The target is the bacterial ribonuclease P protein component.

Target sequence: MAAQARGRRLSTPHFGLTLAPRPVGSPRLGLVVSRRLGKAVRRNRVKRLLREYFRRHRALLPPADIIIVARKGAAALSYGEVQAELNRLLLPRARSGEGEKT

Starting minibinder sequence: QNNYEFRFGEIDDPKYGFEAEFIYDPENPIEFLENVIKGLFELYIEEDDEELKRILKALIKKLRRLVRKLKKQ

Modelled complex:
């Protein structure tokens, strides 16, 4: 019986994102950037920020295939801004305020 | 220095104006790419930006072709 792994569609102002859960394994990443983001230096910066986010958060991310499409304006973000937008979508438990338990 | 997951493919498509990069382990690249295609299609359906829709459609087509080539190995 095939698993019913459905992709979840998630959006922020600067990224479109889907998750396809995997039964096991490490998370895997797909990136898409448009030349509308600017010249190659700016596009390469966006890719580098996304790869760094993925590398730093790998242990916290679900076992899923994660596709990130950079939307207009993404090249102007700092790493902290990228992290904030992606954490809201990829790490919802960290956002839940689970601090109720001491 | 702990590097880096395996990188499989990079696509630079000047005709449609996009770049794509896929980072995954080598154990099951076909399964990964099929999941990527599915996710991109879900994004394509909801996207209102016609230029981005065109990019997503072109990328999906290229990835389907790549999957076919890998299945023939």
């Amino acid at each position: 019986m095939a698993a019913q792994a459905r992709g979840r569609r998630l959006s922020t102002p600067h990224f479109g994102l889907t998750l396809a859960p995997r039964p096991v394994g490490s998370p895997r990443l797909g990136l898409v950037v448009s030349r509308r983001l600017g010249k190659a230096v700016r596009r390469n910066r966006v890719k580098r920020l996304l790869r760094e986010y993925f590398r730093r958060h790998r242990a916290l991310l679900p076992p899923a295939d994660i596709i990130i499409v950079a939307r207009k304006g993404a090249a102007a973000l700092s790493y902290g801004e990228v992290q904030a937008e992606l954490n809201r979508l990829l790490l919802p438990r960290a956002r839940s305020g689970e601090g109720e338990k001491t | 220095q702990n590097n880096y997951e395996f990188r499989f493919g990079e696509i630079d498509d000047p005709k449609y104006g996009f770049e794509a990069e896929f980072i995954y382990d080598p154990e099951n690249p076909i399964e990964f790419l099929e999941n990527v295609i599915k996710g991109l299609f879900e994004l394509y359906i909801e996207e209102d930006d016609e230029e981005l829709k065109r990019i997503l459609k072109a990328l999906i087509k290229k990835l389907r072709r790549l999957v076919r080539k890998l299945k023939k190995q």

Nothing here was measured: all structures and outcomes are computed predictions.

The first mutant is p.Glu19Asp + p.Val36Ser + p.Glu42Leu + p.Leu52Glu. Glu19, on the binder's third strand, forms salt bridges with target Arg43 and Lys47, while the helical Val36, Glu42 and Leu52 touch target Ile67, Gly7 and Val69, respectively. Once these swaps are made, binding is expected to stay level with the start, which remains the working design. The shorter Asp19 keeps the bridge to target Arg43 only, and Glu52 trades a hydrophobic contact for a bridge to target Arg36. Gains and losses may cancel.

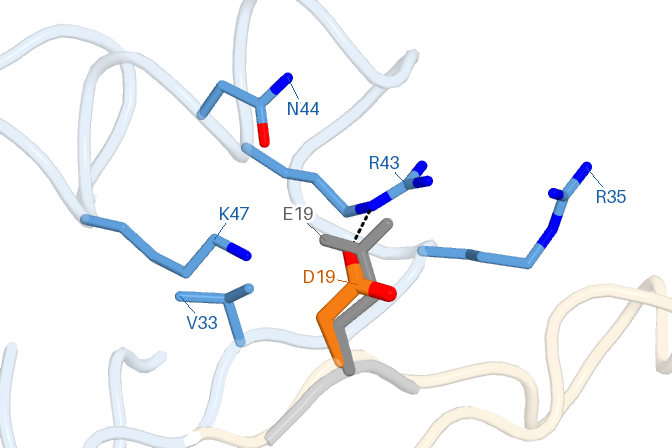
The p.Glu19Asp swap (old side chain gray, new orange) with target Val33, Arg43 and Lys47 (blue). Throughout, dashed lines are the polar contacts of just the one model drawn; the text follows the consensus of the predictions, so the two can differ.

Next, p.Val36Ser is tried alone, where the binder's first helix meets target Ile67. With serine introduced, predicted affinity rises, and this becomes the working design. Ser36 still touches target Ile67, and binder Ala20 now rests against target Val32. A smaller side chain may let the binder settle differently, though the contacts offer little explanation.

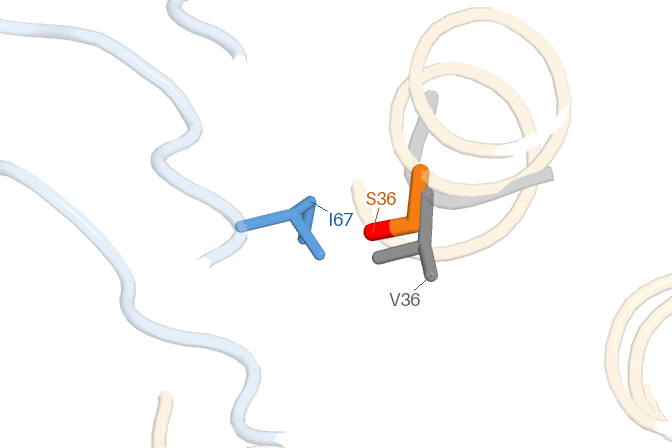
The p.Val36Ser swap beside target Ile67.

In p.Tyr4Lys + p.Glu5Tyr + p.Glu19Asp + p.Glu31Leu, all the old residues lie near target arginines. Tyr4 leans on target Arg58, Glu5 grazes Arg51 and Arg55, Glu19 pairs with Arg43 and Lys47, and Glu31 with Arg22 and Arg28. Applied to the working design, the set is predicted to disfavor binding. Lys4 and Tyr5 find no lasting partner, Asp19 bridges only to target Lys47, and Leu31 cannot form salt bridges. Poorer charge pairing with this basic surface is a plausible cause.

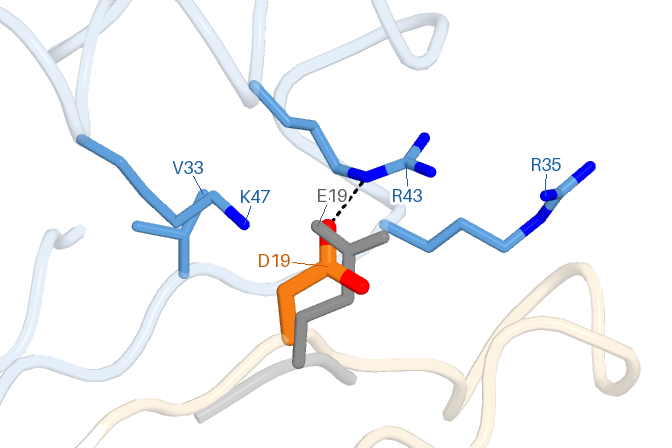
The p.Glu19Asp swap with target Val33, Arg35, Arg43 and Lys47.

The mutant p.Glu19Tyr + p.Tyr24Ser + p.Asn28Gly + p.Ile45Lys replaces the same bridging Glu19. Tyr24 and the backbone of Asn28 contact target Arg28, while Ile45 has no stable partner. When it comes to this combination, modelled binding gets better, and all four swaps are carried forward. Tyr19 keeps the backbone hydrogen bond to target Val33 and lies against target Leu31 and Lys47. Ser24 still meets target Arg28, Gly28 only skims it, and Lys45 stays clear. Ring packing may compensate for the lost salt bridges, but no single swap can be credited.

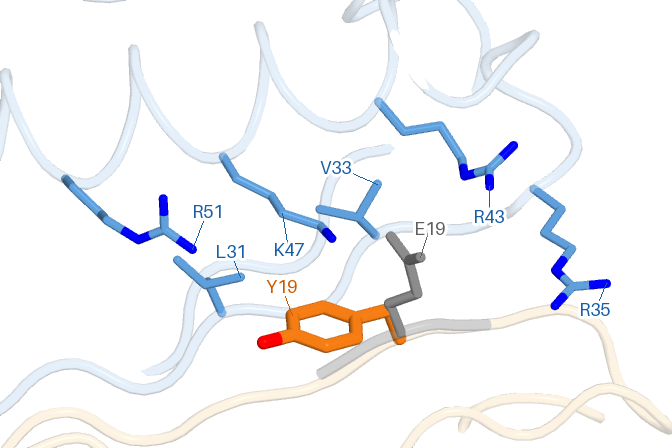
The p.Glu19Tyr swap with target Leu31, Val33, Arg43 and Lys47.

The swap p.Glu46Ala removes a first-helix glutamate that has no consistent target contact in the working design. Once it is made, binding is expected to stay about level, and it is not kept. Ala46 touches target Arg9, apparently to little effect.

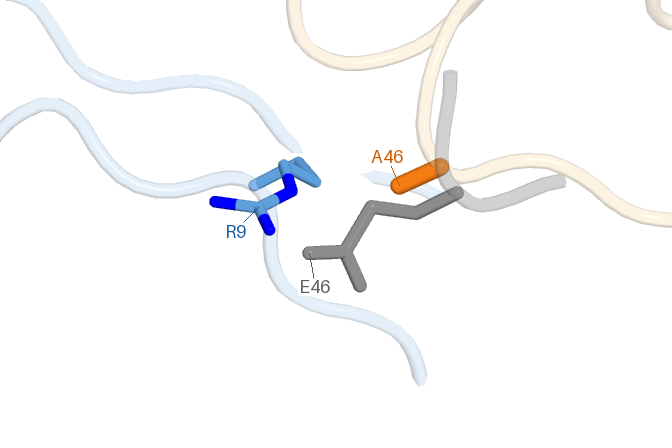
The p.Glu46Ala swap beside target Arg9.

Next comes p.Tyr4Phe + p.Glu21Gln + p.Ser36Asp + p.Leu52Glu. Tyr4 grazes target Arg58, Glu21 on the third strand bridges to target Arg51, and Ser36 and Leu52 touch target Ile67 and Val69. With these swaps introduced, predicted affinity falls sharply. The binder repositions, with Phe4 against target Phe54 and Arg58 and Glu52 against target Arg71, and Ile23 loses its backbone bond to target Leu29. Gln21 reduces the salt bridge to a hydrogen bond, and Asp36 brings a negative charge close to target Asp65. Both could contribute to the loss.

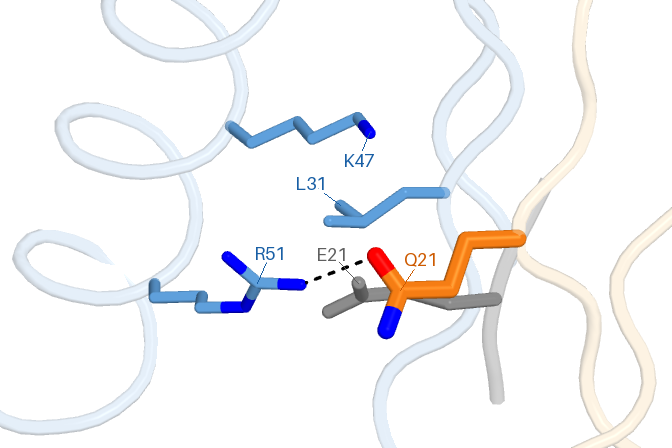
The p.Glu21Gln swap with target Leu31, Lys47 and Arg51.

In p.Tyr19Lys + p.Ala20Gly + p.Glu46Ala + p.Leu59Val, the binder gives up the ring lying on target Leu31 and Lys47. Ala20 skims target Leu31 and Val32, Glu46 is unengaged, and Leu59 on the second helix touches target Val32. Applied together, the swaps strongly disfavor binding in the prediction. Lys19 sits near the likewise positive target Lys47, while contacts at the other swapped sites change little. Repulsion is a likely factor, and glycine may also loosen the strand.

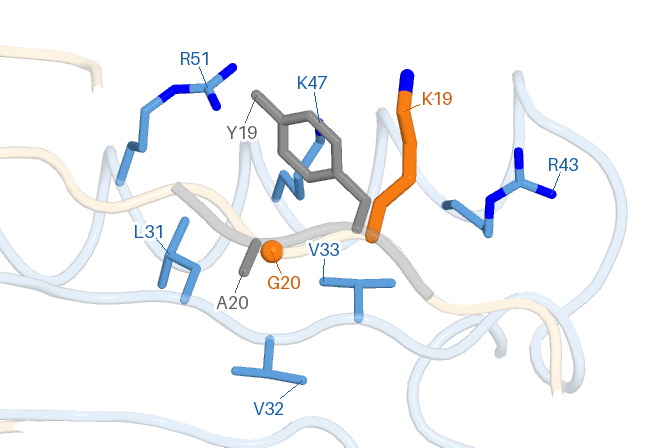
The p.Tyr19Lys + p.Ala20Gly swaps with target Leu31, Val32, Val33 and Lys47.

The mutant p.Glu5Asp + p.Glu21Lys + p.Phe22Asn + p.Leu59Trp alters the unengaged Glu5, the Glu21 bridge to target Arg51, the Phe22 ring over target Gly30 and Ile67, and the Leu59 contact with target Val32. Here, modelled binding gets much worse. The binder moves, Lys21 and Asn22 disengage, and backbone bonds to target Val33 and Arg35 disappear. Trp59 only brushes target Val32, although Asp5 finds target Lys47. Reversing a charge and removing a ring probably help unseat the strand.

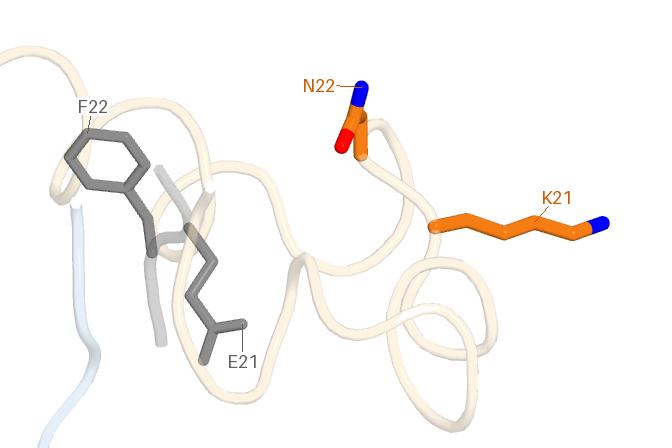
The p.Glu21Lys + p.Phe22Asn swaps, with the old binder laid onto the new pose and no target residue near enough to draw.

With p.Glu5Leu + p.Tyr19Glu + p.Asp25Glu + p.Gly39Ser, the tyrosine on target Leu31 and Lys47 reverts to glutamate. Beforehand, Glu5 is unengaged, Asp25 grazes target Arg22 and Arg28, and Gly39 grazes target Thr18. Once these swaps are made, binding is expected to increase, and the mutant becomes the working design. Leu5 lies against target Phe54 and Arg58, and binder Ile23 also reaches that phenylalanine. Glu19 regains its salt bridges, the longer Glu25 bonds to target Ser26 and Arg58, and Ser39 makes only light contact. A hydrophobic cluster alongside new charge pairs could explain the gain, though their shares cannot be separated.

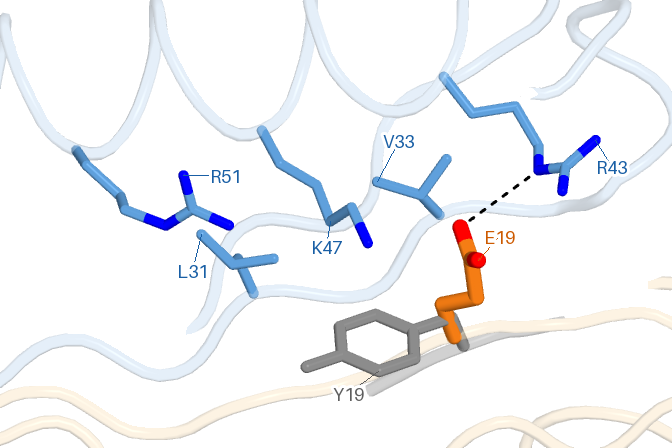
The p.Tyr19Glu swap with target Leu31, Val33, Arg43 and Lys47.

The swap p.Glu46Ala returns in a setting where Glu46 forms a salt bridge with target Arg9. With alanine introduced, predicted affinity holds steady, and the working design is unchanged. Ala46 loses the contact, which suggests that this bridge is worth little.

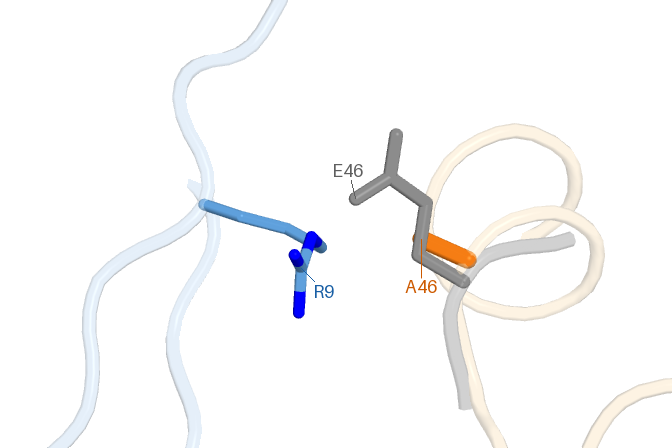
The p.Glu46Ala swap with target Arg9.

The next mutant is p.Leu5Trp + p.Asp12Glu + p.Phe18Asp + p.Phe22His. Leu5 touches target Phe54 and Arg58, Asp12 bridges to target Arg35, Phe18 skims the target from Val32 to Arg35, and Phe22 covers target Gly30. Applied to the working design, the set is predicted to disfavor binding heavily. The binder cannot be placed reliably, so there are no new contacts from which to read a cause.

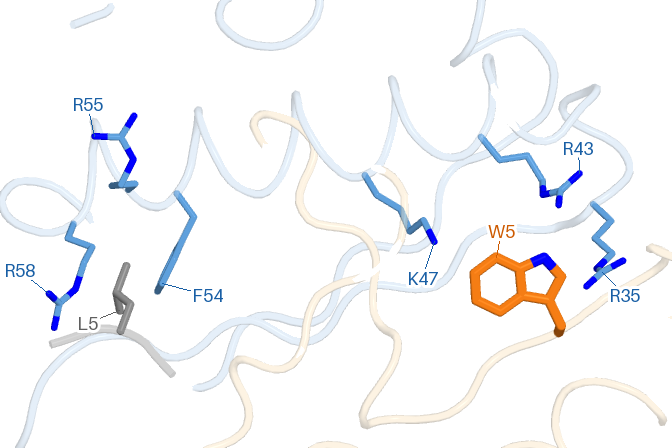
The p.Leu5Trp swap, with the mutant laid onto the earlier pose, near target Phe54, Arg55 and Arg58.

In p.Glu21Asp + p.Ile23Phe + p.Leu40Tyr + p.Leu59Ile, the old Glu21 pairs with target Arg51, and Ile23 nestles among target Leu29, Arg51 and Phe54. Leu40 and Leu59 touch target Ile67 and Val32. As for this mutant, computed binding gets far worse. Tyr40 and Ile59 keep their partners, but Asp21 switches to target Lys47, and both Phe23 and Leu5 lose target Phe54. Side-chain length and shape appear to matter here, even when charge or hydrophobicity is preserved.

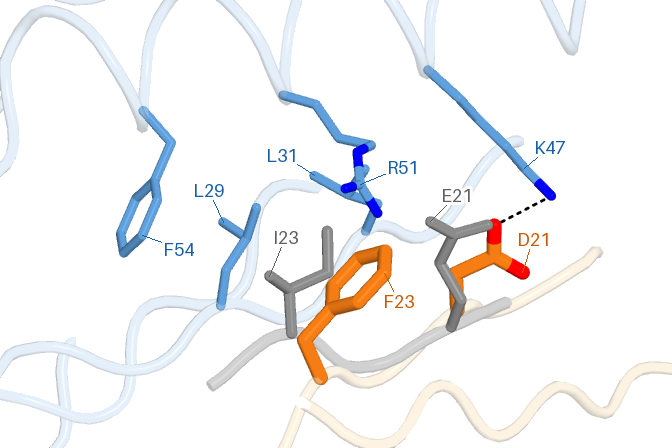
The p.Glu21Asp + p.Ile23Phe swaps with target Leu29, Lys47, Arg51 and Phe54.

The mutant p.Glu21Ile + p.Phe22Leu + p.Lys38Met + p.Leu43Lys changes the strand residues facing target Arg51 and Gly30, the unengaged Lys38, and Leu43, which touches target Arg9 and Thr18. Once these swaps are in, binding is expected to decrease greatly. Ile21 keeps its backbone bond and touches target Lys47 but has no salt bridge, and Leu22 hardly reaches target Gly30. Met38 stays free, and Lys43 loses target Arg9. Backbone pairing seems insufficient without suitable side chains.

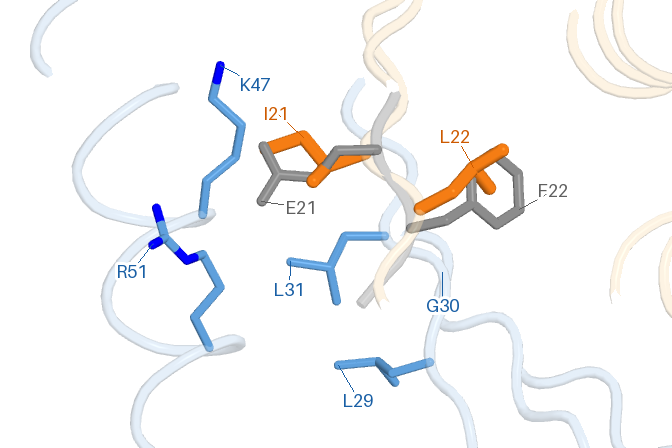
The p.Glu21Ile + p.Phe22Leu swaps with target Gly30, Leu31, Lys47 and Arg51.

Next is p.Phe18Asp + p.Glu19Trp + p.Glu25Asp + p.Ile55Met. Phe18 and Ile55 lie loosely by target Val32 and Ser34, Glu19 bridges to target Arg43 and Lys47, and Glu25 holds target Ser26 and Arg58. With this set introduced, predicted affinity falls steeply. The binder sits differently, with Trp19 on target Lys47 and Met55 on target Val32 and Ser34. That packing probably cannot repay the lost bridges at binder positions 19 and 25 and the lost Leu5 contacts.

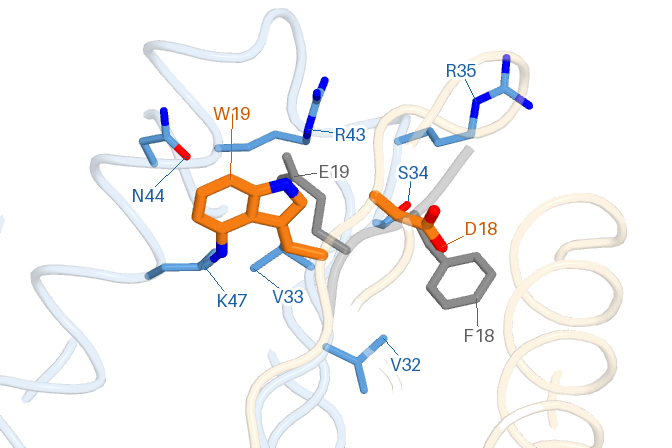
The p.Phe18Asp + p.Glu19Trp swaps with target Val33, Arg35, Arg43 and Lys47.

In p.Ala20Ser + p.Glu31Leu + p.Lys38Arg + p.Leu43Gln, the binder's Ala20 starts loosely beside target Val32, Glu31 bridges to target Arg28, Lys38 is free, and Leu43 touches target Arg9 and Thr18. Applied to the working design, these swaps disfavor modelled binding. Ser20 rests on target Val32, Arg38 stays free, and Gln43 keeps the leucine's partners, but binder Leu31 disengages. The missing bridge or the greater polarity at binder positions 20 and 43 may be responsible.

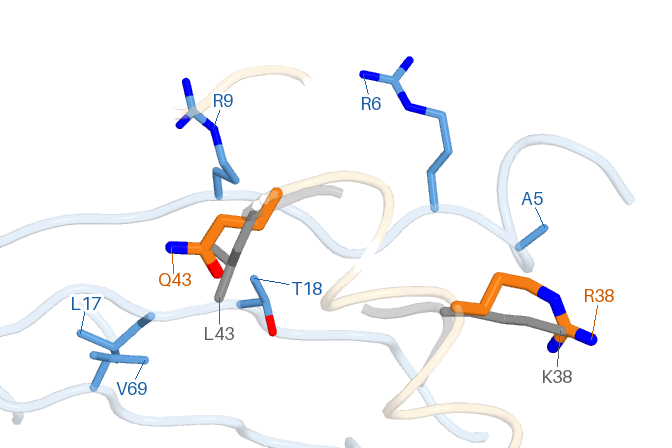
The p.Lys38Arg + p.Leu43Gln swaps with target Arg6, Arg9, Thr18 and Val69.

The mutant p.Leu5Glu + p.Phe18Asn + p.Glu25Asn + p.Glu46Gln replaces the leucine on target Phe54, the ring skimming target Val33, and the glutamates paired with target Arg58 and Arg9. When it comes to this set, predicted binding gets much worse. The binder is displaced: Glu5 and Asn25 make only glancing contacts, Asn18 makes none that last, and Gln46 meets target Leu10. Losing the hold around target Phe54 and Arg58 is a likely contributor.

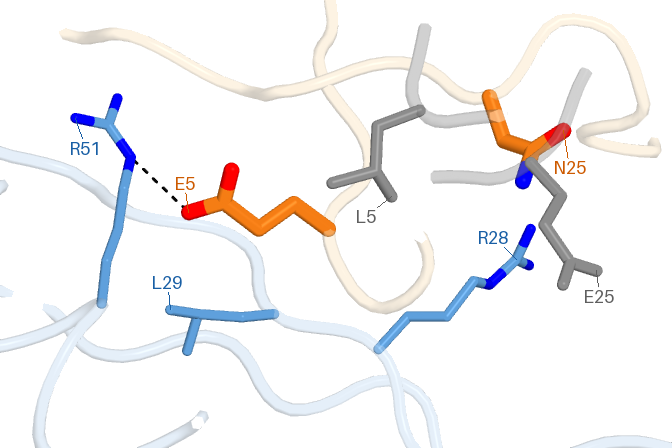
The p.Leu5Glu + p.Glu25Asn swaps, with the old binder laid onto the new pose, near target Arg28, Leu29 and Arg51.

The swap p.Asn2Ala changes a residue near the binder's amino terminus with no regular target partner. Once it is made, binding is expected to stay level, and it is not adopted. Ala2 merely brushes target Arg58, probably too lightly to matter.

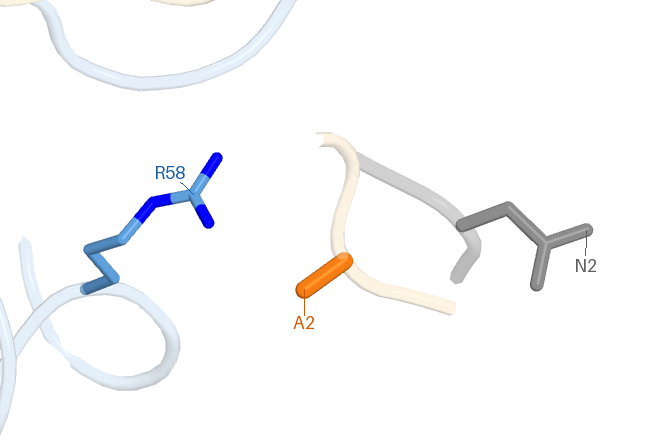
The p.Asn2Ala swap beside target Arg58.

The swap p.Ile23Lys replaces the isoleucine among target Leu29, Arg51 and Phe54. With lysine introduced, predicted affinity falls. Lys23 keeps its backbone bond and packing with target Leu29 but loses the other partners, and binder Leu5 lets go of target Arg58. A flexible, positive side chain probably suits this partly hydrophobic, arginine-bordered site poorly.

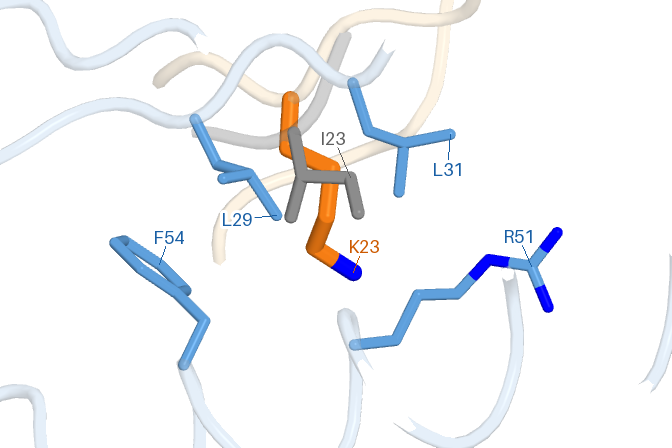
The p.Ile23Lys swap with target Leu29, Leu31, Arg51 and Phe54.

In p.Glu21Tyr + p.Phe22Ala + p.Ser39Leu + p.Leu43Ala, the strand residues facing target Arg51 and Gly30 change along with Ser39, which grazes target Thr18, and Leu43, which touches target Arg9 and Thr18. Applied together, the swaps are predicted to disfavor binding strongly. Leu39 fits against a patch including target Thr18 and Ile67, and Tyr21 lies on target Leu31 and Lys47. However, both alanines make scant contact, the bridge to target Arg51 is gone, and Leu5 loses its packing. These losses appear to outweigh the added contacts.

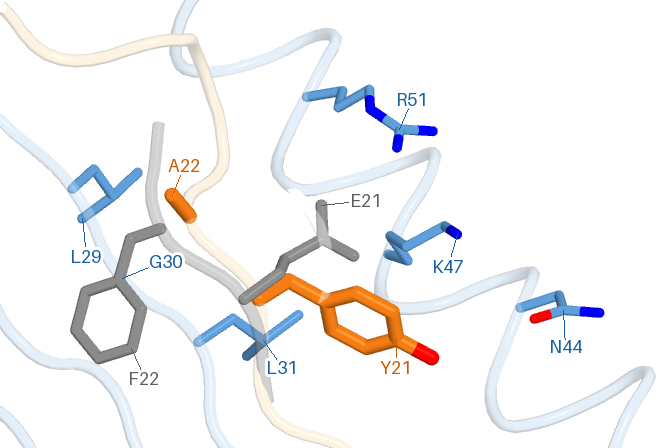
The p.Glu21Tyr + p.Phe22Ala swaps with target Gly30, Leu31, Lys47 and Arg51.

The best design overall is the ninth mutant, which differs from the start by p.Glu5Leu + p.Tyr24Ser + p.Asp25Glu + p.Asn28Gly + p.Val36Ser + p.Gly39Ser + p.Ile45Lys. Its predicted binding is far better than the start's, and its interface is modelled with confidence.

Final sequence: QNNYLFRFGEIDDPKYGFEAEFISEPEGPIEFLENSIKSLFELYKEEDDEELKRILKALIKKLRRLVRKLKKQ

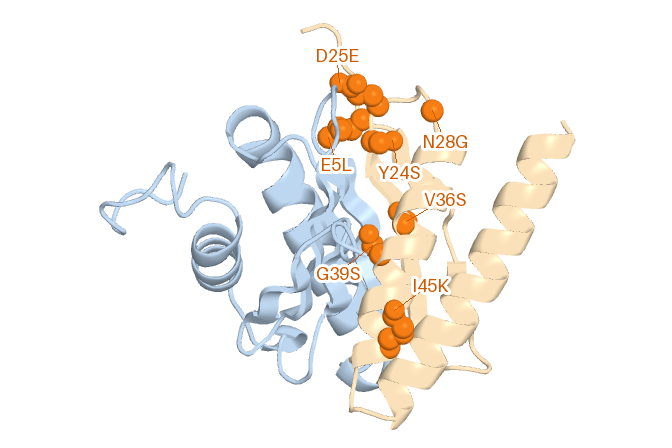
The final complex, with the target pale blue, the binder pale orange and side chains that differ from the start as orange spheres.

The predictions favor a binder whose third strand pairs with the target's backbone, through binder positions 17, 19, 21 and 23, and whose acidic side chains meet the surrounding positive charges. Binder Glu21 pairs with target Arg51, Glu25 with target Arg58, Glu31 with target Arg28 and Asp12 with target Arg35, while position 19 accepts glutamate or tyrosine. They also favor hydrophobic Leu5 and Ile23 against target Phe54, the Phe22 ring over target Gly30, and helical leucines at binder positions 40, 43, 52 and 59. Serine in place of valine at binder position 36 is the only gain shown by a lone swap, and binder Asn2 and Glu46 appear dispensable.

The predictions disfavor lysine at binder position 23. With less certainty, because other swaps came along each time, they also argue against lysine at binder position 19, aspartate at 36, and replacing binder Phe18, Glu21, Phe22, Leu43 or Leu59.